The target is a HicB family antitoxin of a type II toxin-antitoxin system from Bacillota, possibly a single domain of it.

Target sequence: MKTLNDYMKMAYRMEIVEDKEEGGYVVSYPDLPGCITCGETIEAAVANAVDAKKAWIEAALEEEIEIHEPDNLEEDSGPFKLRIPRSLHR

Starting nanobody (VHH), numbered sequentially: QVKLEESGGGLVQAGGSLRLSCAASGSVKGINLIGWFRQAPGKEREFVADIWTHSGRTYYADSVKGRFTIYRDNYKNTVYLQMNSLKPEDTAVYYCNARSLLFGKEYWGQGTQVTVSS

In silico complex, binder last:
Amino acid sequence: MKTLNDYMKMAYRMEIVEDKEEGGYVVSYPDLPGCITCGETIEAAVANAVDAKKAWIEAALEEEIEIHEPDNLEEDSGPFKLRIPRSLHR
Amino acid sequence: QVKLEESGGGLVQAGGSLRLSCAASGSVKGINLIGWFRQAPGKEREFVADIWTHSGRTYYADSVKGRFTIYRDNYKNTVYLQMNSLKPEDTAVYYCNARSLLFGKEYWGQGTQVTVSS
């Protein structure tokens, strides 16, 4: 079975939303339900989110809760896989 | 799988201070926030304050802003509620509450009585 280190290496996407009412930023992982935190700056929120991801996975492994892996599901919607252009000498 | 143990309640005169403690144990890594609710006799339980476990961000009910401060120790398993400038309307049983989005559960302590006399 996969370990904490295995999951921490996977590319789980983050969603970052500014909280205009209370200030700061909220970060969640769409593929890890309930893995959410915040921070006063984007940098702090992302750092807190990495810490939250570790804790979420540790708790899920401890309680034997299924952990979904991040991927672009091909049955989902269509044949596309969007990639950000690499470097650039453009 | 999470247990919460409150302490620090008691009797105090109006204007006084108390500090409540909530020690969490068990599967605490899955907890997103820990906080306090209170229930006065004949009333519904109401939110007081909470703190997010990874960011440390806090939220307060309007009725306690400026008088109560929630914080946690460096080990993040104990949450405190410092209650200053206490009023008779703060009299209630105070309950520690922990919420886990991963487990889809809330956890409650047994409560600690706070009584503020005139």
């Amino acid at each position: 079975m996969k370990t904490l280190n295995d999951y921490m290496k996977m590319a789980y996407r983050m969603e970052i939303v500014e909280d205009k009412e209370e200030g700061g930023y909220v970060v969640s992982y769409p593929d890890l339900p309930g893995c959410i935190t915040c921070g006063e700056t984007i940098e702090a929120a992302v750092a807190n989110a990495v810490d939250a991801k570790k804790a979420w996975i540790e708790a899920a492994l401890e309680e034997e809760i299924e952990i979904h892996e991040p991927d672009n599901l091909e049955e989902d919607s269509g044949p596309f896989k969007l990639r950000i252009p690499r470097s650039l000498h453009r | 799988q999470v247990k919460l143990e409150e302490s620090g309640g008691g009797l105090v005169q109006a204007g006084g201070s108390l500090r409540l403690s909530c020690a969490a144990s068990g599967s605490v890594k899955g907890i997103n926030l820990i906080g306090w609710f209170r229930q006065a006799p004949g009333k519904e339980r109401e939110f007081v304050a909470d703190i997010w476990t990874h960011s440390g961000r806090t939220y307060y009910a309007d009725s306690v802003k400026g008088r109560f401060t929630i914080y946690r120790d460096n080990y993040k398993n104990t949450v405190y509620l410092q209650m200053n400038s206490l009023k008779p309307e703060d009299t209630a049983v105070y309950y520690c509450n922990a919420r886990s989005l991963l487990f889809g559960k809330e956890y409650w302590g047994q409560g600690t009585q706070v009584t503020v006399s005139s």

All structures here are modeled rather than measured, so every effect on binding is a prediction.

## Candidate 1: S55N

The CDR2 substitution S55N scores below the starting nanobody, which remains the working design. Ser55 rests against the target's Cys38, whereas the asparagine variant cannot be placed on the target with confidence. The larger amide may fit poorly where serine sits.

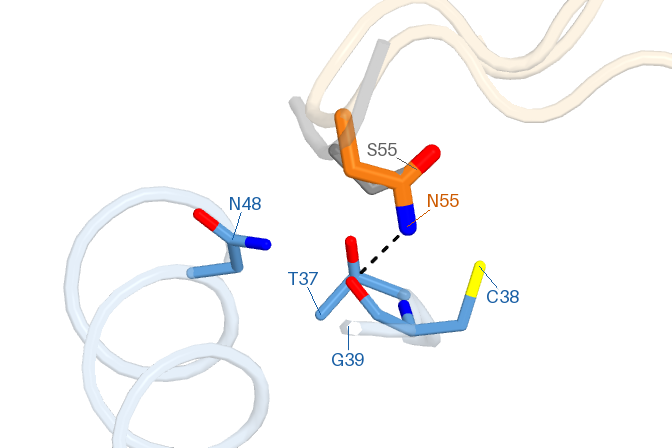
S55N, with the old side chain in gray, the new one in orange, and target residues Thr37, Cys38, Gly39 and Asn48 in blue. Here and below, any dashes link polar atoms that lie close in one sampled model; some don't hold up in repeat predictions, and the text doesn't count them.

## Candidate 2: L101I, L102W, F103P

Together, L101I, L102W and F103P in CDR3 are predicted to diminish binding. In the working design, Leu101 lies on the target's Gly34, Leu102 on its Trp56, Ala59, Ala60 and Ile65, and Phe103 on its Glu63 and Ile65. The variant gives no reliable complex. Reshaping this largely nonpolar contact may spoil its fit, though no single substitution can be blamed.

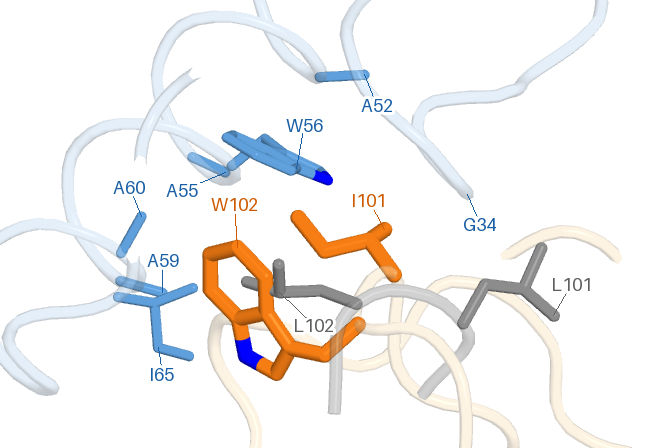
L102W and L101I near target residues Gly34, Trp56, Ala59, Ala60 and Ile65.

## Candidate 3: S55I

S55I is predicted to be damaging. Serine's contact with the target's Cys38 gives way to an uncertain binding mode. Both a polar and a nonpolar replacement have now fallen short, suggesting limited room at this position.

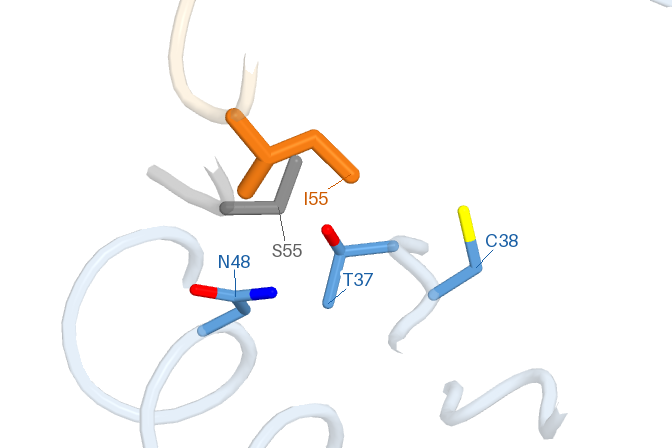
S55I beside target residues Thr37, Cys38 and Asn48.

## Candidate 4: G56P

G56P in CDR2 is predicted to boost binding greatly, and it enters the working design. Gly56 has no consistent contact with the target, and Pro56 only grazes the target's Asn48. New packing appears elsewhere: the binder's Ser27, Lys29 and Trp52 settle against the target's Glu63, Ala55 and Thr37, respectively. Proline restricts a backbone that glycine leaves flexible, so it may hold the loop in a shape that seats the whole nanobody better.

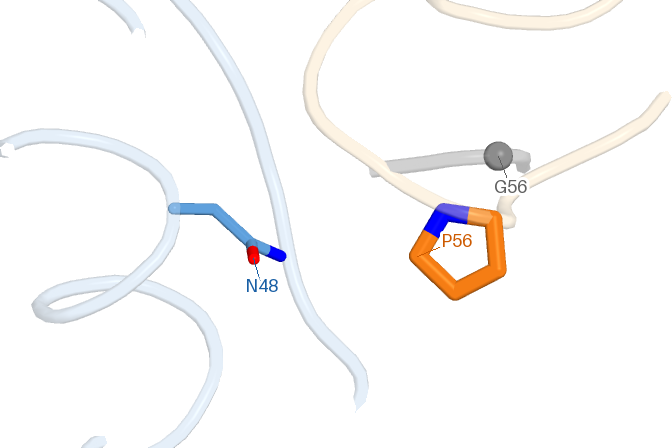
G56P beside the target's Asn48.

## Candidate 5: G30I, S55A, Y59H

The combination of G30I in CDR1 with S55A and Y59H in CDR2 scores far below the working design. Beforehand, Gly30 and Tyr59 only brush the target's Ala59 and Glu22, respectively, while Ser55 now hydrogen-bonds to the backbone of the target's Cys38 as well as lying against it. Alanine lacks the hydroxyl for that bond. This is a plausible cost, but with three changes and no dependable model the cause stays open.

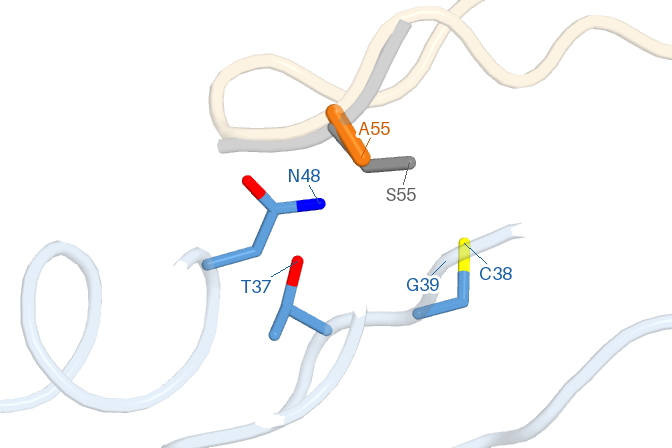
S55A among target residues Thr37, Cys38, Gly39 and Asn48.

## Candidate 6: H54T

H54T in CDR2 is predicted to be advantageous and is carried forward with Pro56. His54 hydrogen-bonds through its backbone to the target's Thr37 and contacts the target's Ala52. Thr54 keeps these interactions and adds a side-chain hydrogen bond to Thr37. A short side chain that presents a hydroxyl to this target strand probably accounts for the gain.

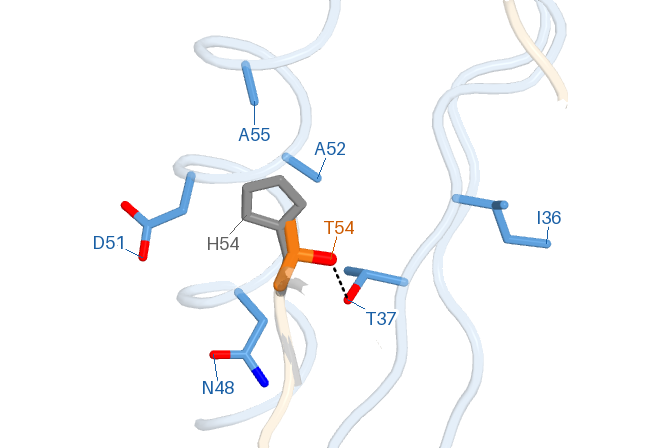
H54T with target residues Ile36, Thr37, Asn48, Asp51, Ala52 and Ala55.

## Candidate 7: R57W

With R57W in CDR2, the nanobody scores below the working design. Arg57 hydrogen-bonds to the backbone of the target's Gly23, lies along its Cys38 and forms a salt bridge with its Glu40. Tryptophan gives up the polar interactions and spreads over target residues Gly23, Gly24, Cys38, Gly39 and Glu40. Broader coverage by a rigid ring apparently does not replace what the flexible arginine provides.

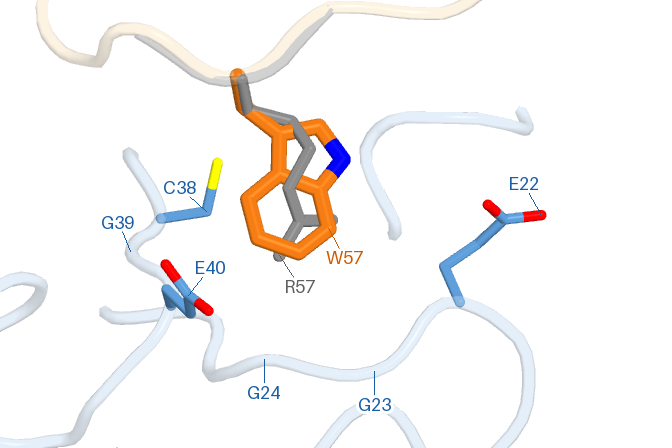
R57W, with the old binder laid onto the new pose, near target residues Gly23, Gly24, Cys38, Gly39 and Glu40.

## Candidate 8: S55G

S55G is predicted to diminish binding sharply. The hydrogen bond to the backbone of the target's Cys38 disappears, and glycine only skims target residues Thr37, Cys38 and Asn48. The nanobody shifts, so that Thr54 bonds to the backbone of the target's Ile36 and Pro56 meets Cys38, but these contacts do not compensate. Smallness alone seems insufficient at position 55, where serine probably succeeds by combining it with a hydroxyl.

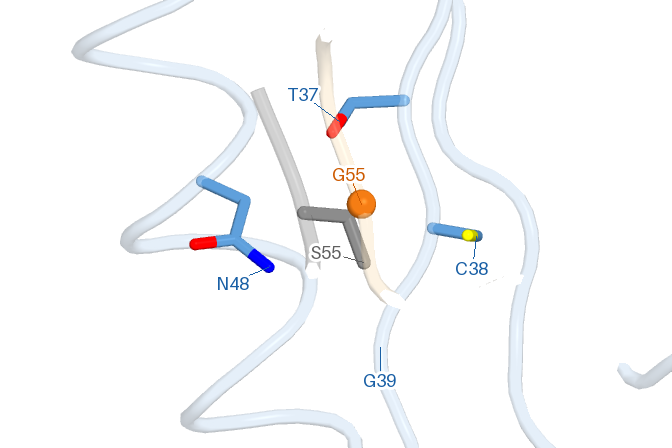
S55G beside target residues Thr37, Cys38, Gly39 and Asn48.

## Candidate 9: S27D, W52Q, L101F

S27D, W52Q and L101F, one in each CDR, are jointly predicted to be highly damaging. In the working design, Ser27 hydrogen-bonds to the target's Glu63, Trp52 covers its Ile36, Thr37 and Cys38, and Leu101 meets its Gly34. No trustworthy arrangement emerges for the variant. Aspartate could repel Glu63 and glutamine offers much less nonpolar surface than tryptophan, but the effects cannot be separated.

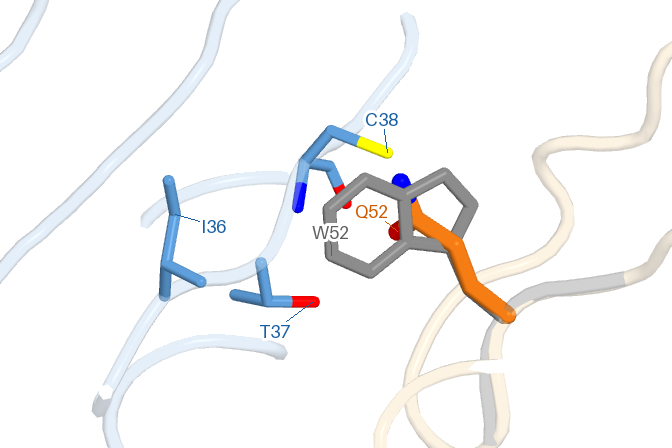
W52Q, with the variant laid onto the earlier design's pose, beside target residues Ile36, Thr37 and Cys38.

## Candidate 10: W52I

On its own, W52I scores far below the working design. Trp52 spans the target strand from Ile36 to Cys38, and with isoleucine the nanobody no longer docks convincingly. Since isoleucine is also hydrophobic, the broad, flat face of the indole is probably what matters.

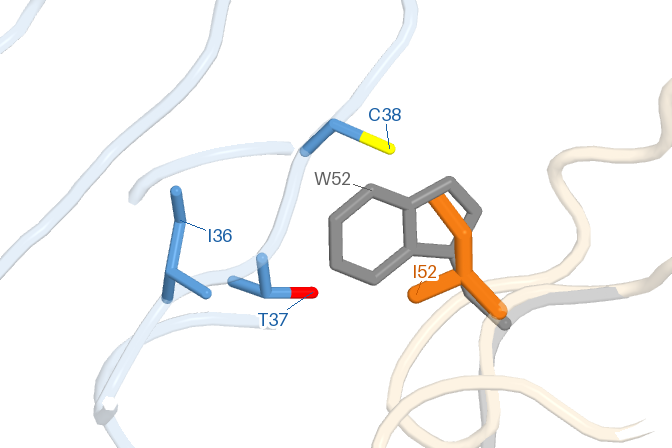
W52I, with the variant laid onto the earlier design's pose, beside target residues Ile36, Thr37 and Cys38.

## Candidate 11: W52I, R57A, Y59N

Combining W52I, R57A and Y59N is predicted to diminish binding severely. In a displaced complex, Ile52 has only glancing contact with the target's Thr37 and Cys38. Ala57 scarcely reaches Cys38 and loses arginine's links to the target's Gly23 and Glu40, while Asn59 gives up tyrosine's packing against the target's Glu22. Shrinking all three side chains strips away much of the CDR2 contact surface, and W52I is already costly alone.

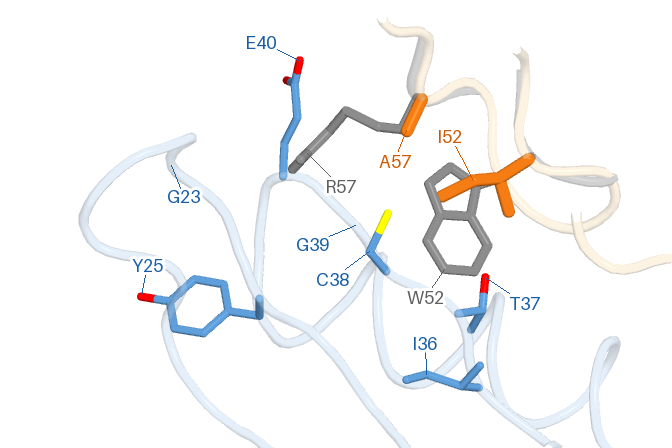
R57A and W52I with target residues Gly23, Ile36, Thr37, Cys38 and Glu40.

## Candidate 12: T54H, P56D, F103L

The candidate bearing T54H, P56D and F103L scores far below the working design. His54 hydrogen-bonds to the target's Asp51 in place of Thr37, and Asp56 makes no lasting contact. Leu103 retains phenylalanine's target partners, Glu63 and Ile65. The nanobody moves, losing the packing of Ser27 against Glu63 and of Trp52 against the target's Thr37 and Cys38. Removing two previously favorable residues is the likeliest explanation, although F103L may contribute.

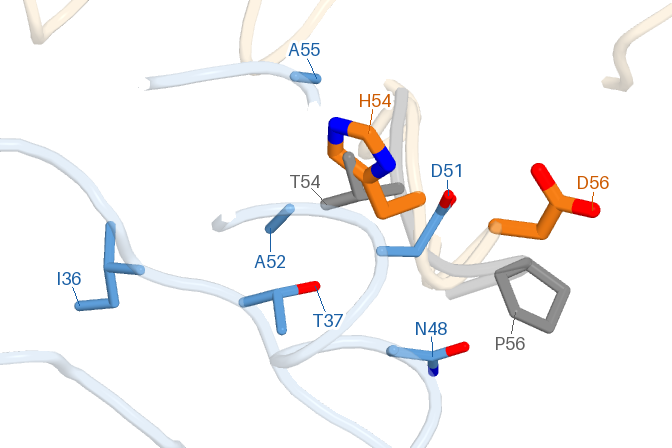
T54H and P56D near target residues Thr37, Asn48, Asp51 and Ala52.

## Candidate 13: G30S, R57T, L101Y

G30S, R57T and L101Y together are predicted to be strongly damaging. Ser30, like glycine, only brushes the target's Ala59, and Tyr101 extends leucine's contact with the target's Gly34 to its Ile36. Thr57 still meets the target's Cys38 but no longer engages Gly23 or Glu40. The binding orientation also changes, and Ser27 stops packing against the target's Glu63. Shorter reach at position 57 is one possible cause among several.

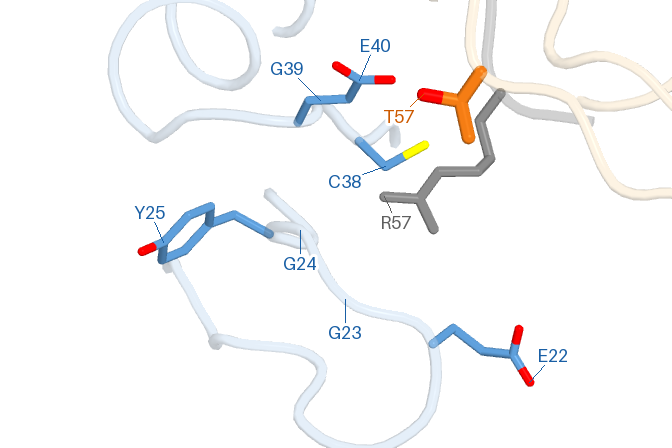
R57T among target residues Gly23, Cys38, Gly39 and Glu40.

## Candidate 14: G30A, T54F, F103L

Introducing G30A, T54F and F103L is predicted to diminish binding greatly. Ala30 remains at the fringe of the target's Ala59. Phe54 keeps the backbone hydrogen bond to the target's Thr37 and lies against its Asp51, Ala52 and Ala55, but cannot make threonine's side-chain bond. Leu103 holds the target's Glu63 while losing Ile65, and Ser27 loses its packing against Glu63. Either the missing hydroxyl or the thinner contacts around Glu63 could matter.

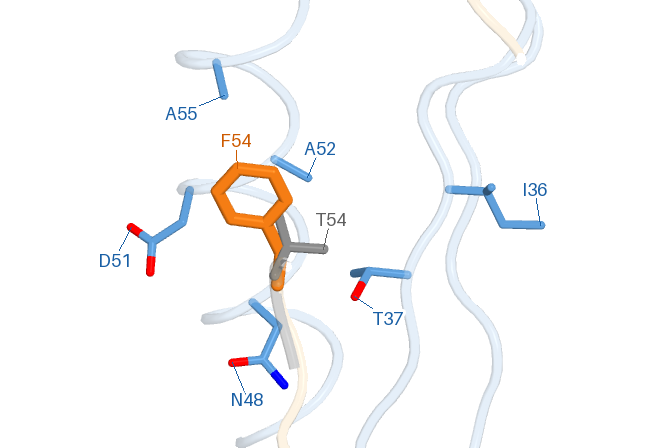
T54F with target residues Thr37, Asp51, Ala52 and Ala55.

## Candidate 15: T54V

T54V scores far below the working design. Valine contacts the target's Asn48, Asp51 and Ala52, but neither its backbone nor its side chain bonds to the target's Thr37. Because valine has nearly the shape of threonine, with a methyl in place of the hydroxyl, this comparison strongly suggests that hydrogen bonding is the value of Thr54.

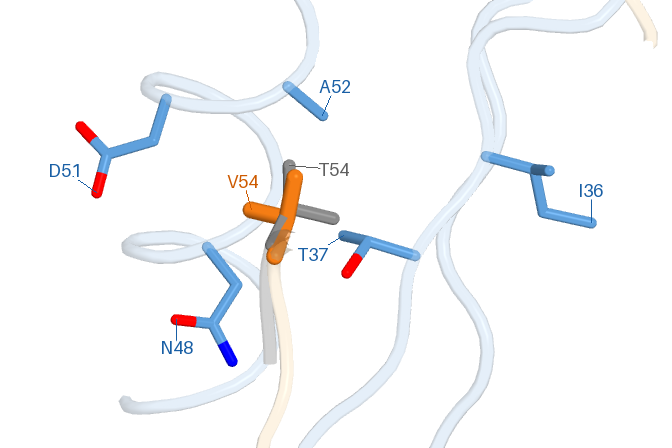
T54V beside target residues Ile36, Thr37, Asn48, Asp51 and Ala52.

## Candidate 16: L102M

L102M is predicted to be tolerated, scoring about level with the working design, which keeps leucine. Methionine preserves the contacts with the target's Trp56, Ala59 and Ala60 but not with its Ile65, while the binder's Lys29 gains contact with Ala59. This hydrophobic patch appears to accept a flexible nonpolar side chain of similar size.

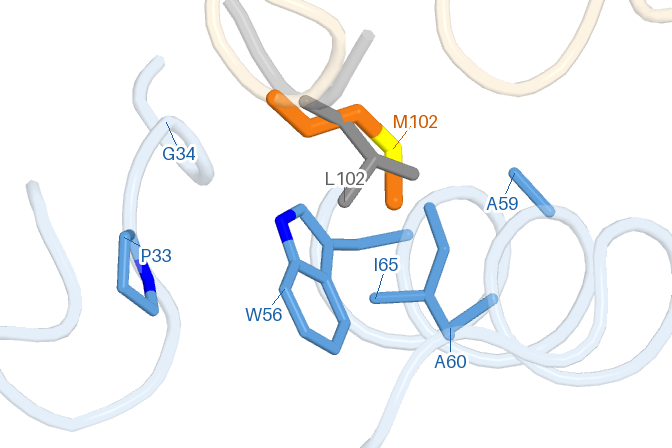
L102M near target residues Trp56, Ala59, Ala60 and Ile65.

## Candidate 17: I31L, R57M, E106D

The set I31L, R57M and E106D scores above the working design, and all three substitutions are adopted. Position 31 in CDR1 and position 106 in CDR3 have no persistent target contact before or after. Met57 gives up arginine's hydrogen bond to the target's Gly23 and salt bridge with its Glu40, and lies along target residues Cys38, Gly39 and Glu40. Those polar links are therefore dispensable in this setting. A slender, flexible chain may suit the strand, but the contacts do not establish which substitution brings the gain.

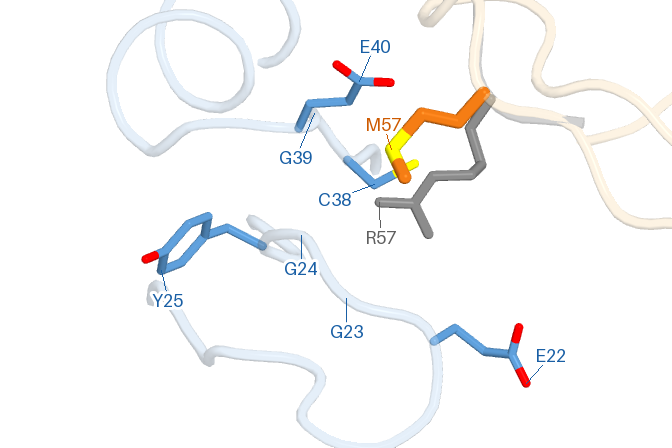
R57M with target residues Gly23, Cys38, Gly39 and Glu40.

## Candidate 18: S27A

S27A in CDR1 leaves predicted binding essentially unchanged, and the working design retains serine. Alanine still rests against the target's Glu63 but cannot hydrogen-bond to it. That bond seems to add little, perhaps because water can satisfy the carboxylate just as well.

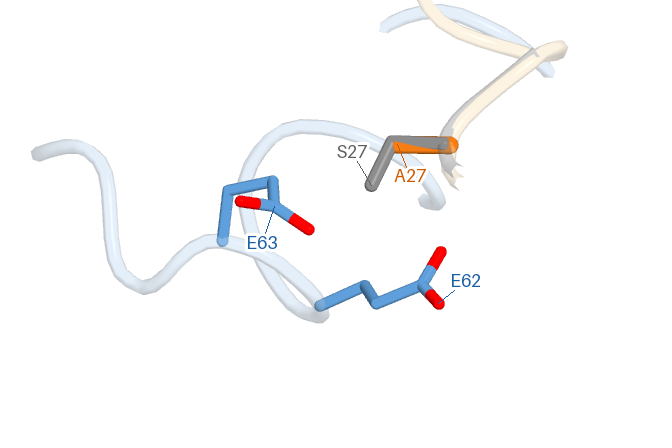
S27A beside target residues Glu62 and Glu63.

## Candidate 19: S27D, S55Y, Y59L

S27D, S55Y and Y59L are predicted to be very damaging in combination. The original residues engage the target's Glu63, Cys38 and Glu22, respectively, and the variant has no well-defined binding mode. A bulky tyrosine at position 55 is a reasonable suspect given the earlier replacements there, though charge repulsion at Asp27 or loss of the Tyr59 ring may add to the cost.

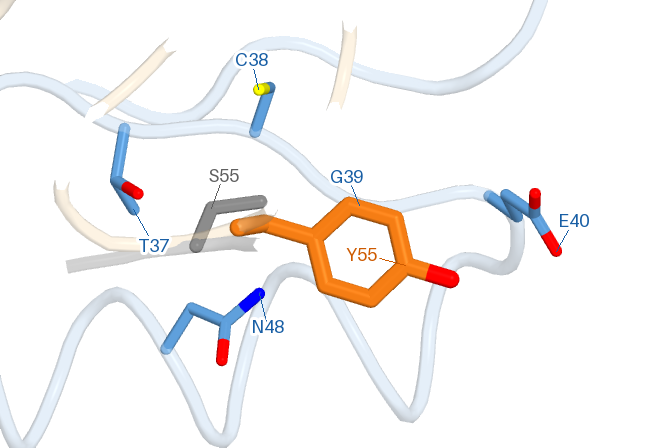
S55Y among target residues Thr37, Cys38, Gly39, Glu40 and Asn48.

## The resulting design

The best design overall is candidate 17, which carries I31L, H54T, G56P, R57M and E106D. It scores far above the starting nanobody, and its interface is modeled with confidence.

Final sequence: QVKLEESGGGLVQAGGSLRLSCAASGSVKGLNLIGWFRQAPGKEREFVADIWTTSPMTYYADSVKGRFTIYRDNYKNTVYLQMNSLKPEDTAVYYCNARSLLFGKDYWGQGTQVTVSS

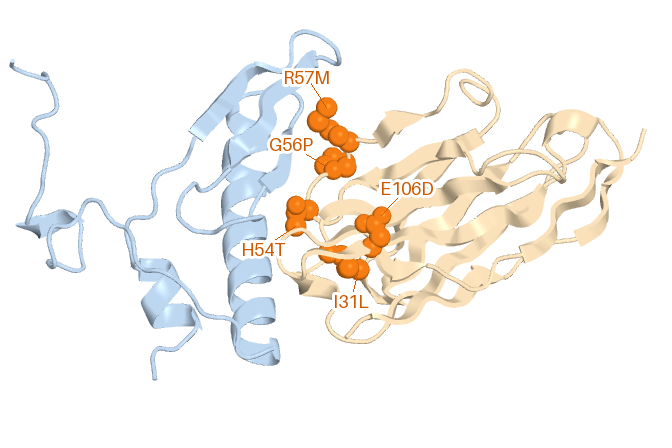
The whole final complex, with the target in pale blue, the binder in pale orange and the side chains that differ from the start as orange spheres.

The predictions favor a binder whose CDR2 fits closely along the target strand from Ile36 to Gly39. This calls for a broad aromatic face at binder position 52, a threonine at 54 to hydrogen-bond with the target's Thr37, and a serine at 55 to bond with the backbone of its Cys38. Proline is favored at 56, probably for the loop shape it imposes. Position 57 appears to suit a long, flexible side chain that need not be charged.

In CDR3, the favored models place leucine or methionine at position 102 against the target's Trp56, Ala59 and Ala60, flanked by the binder's Leu101 and Phe103. In CDR1, Lys29 forms a salt bridge with the target's Glu58 and Asn32 bonds to the backbone of its Gly34, although neither is tested by substitution. Serine and alanine serve about equally at position 27.

The predictions argue against shrinking Trp52, enlarging or removing the Ser55 side chain, exchanging the Thr54 hydroxyl for nonpolar bulk, and placing tryptophan at 57. At positions 54 and 55 especially, they favor small, well-placed hydroxyl groups over additional hydrophobic surface.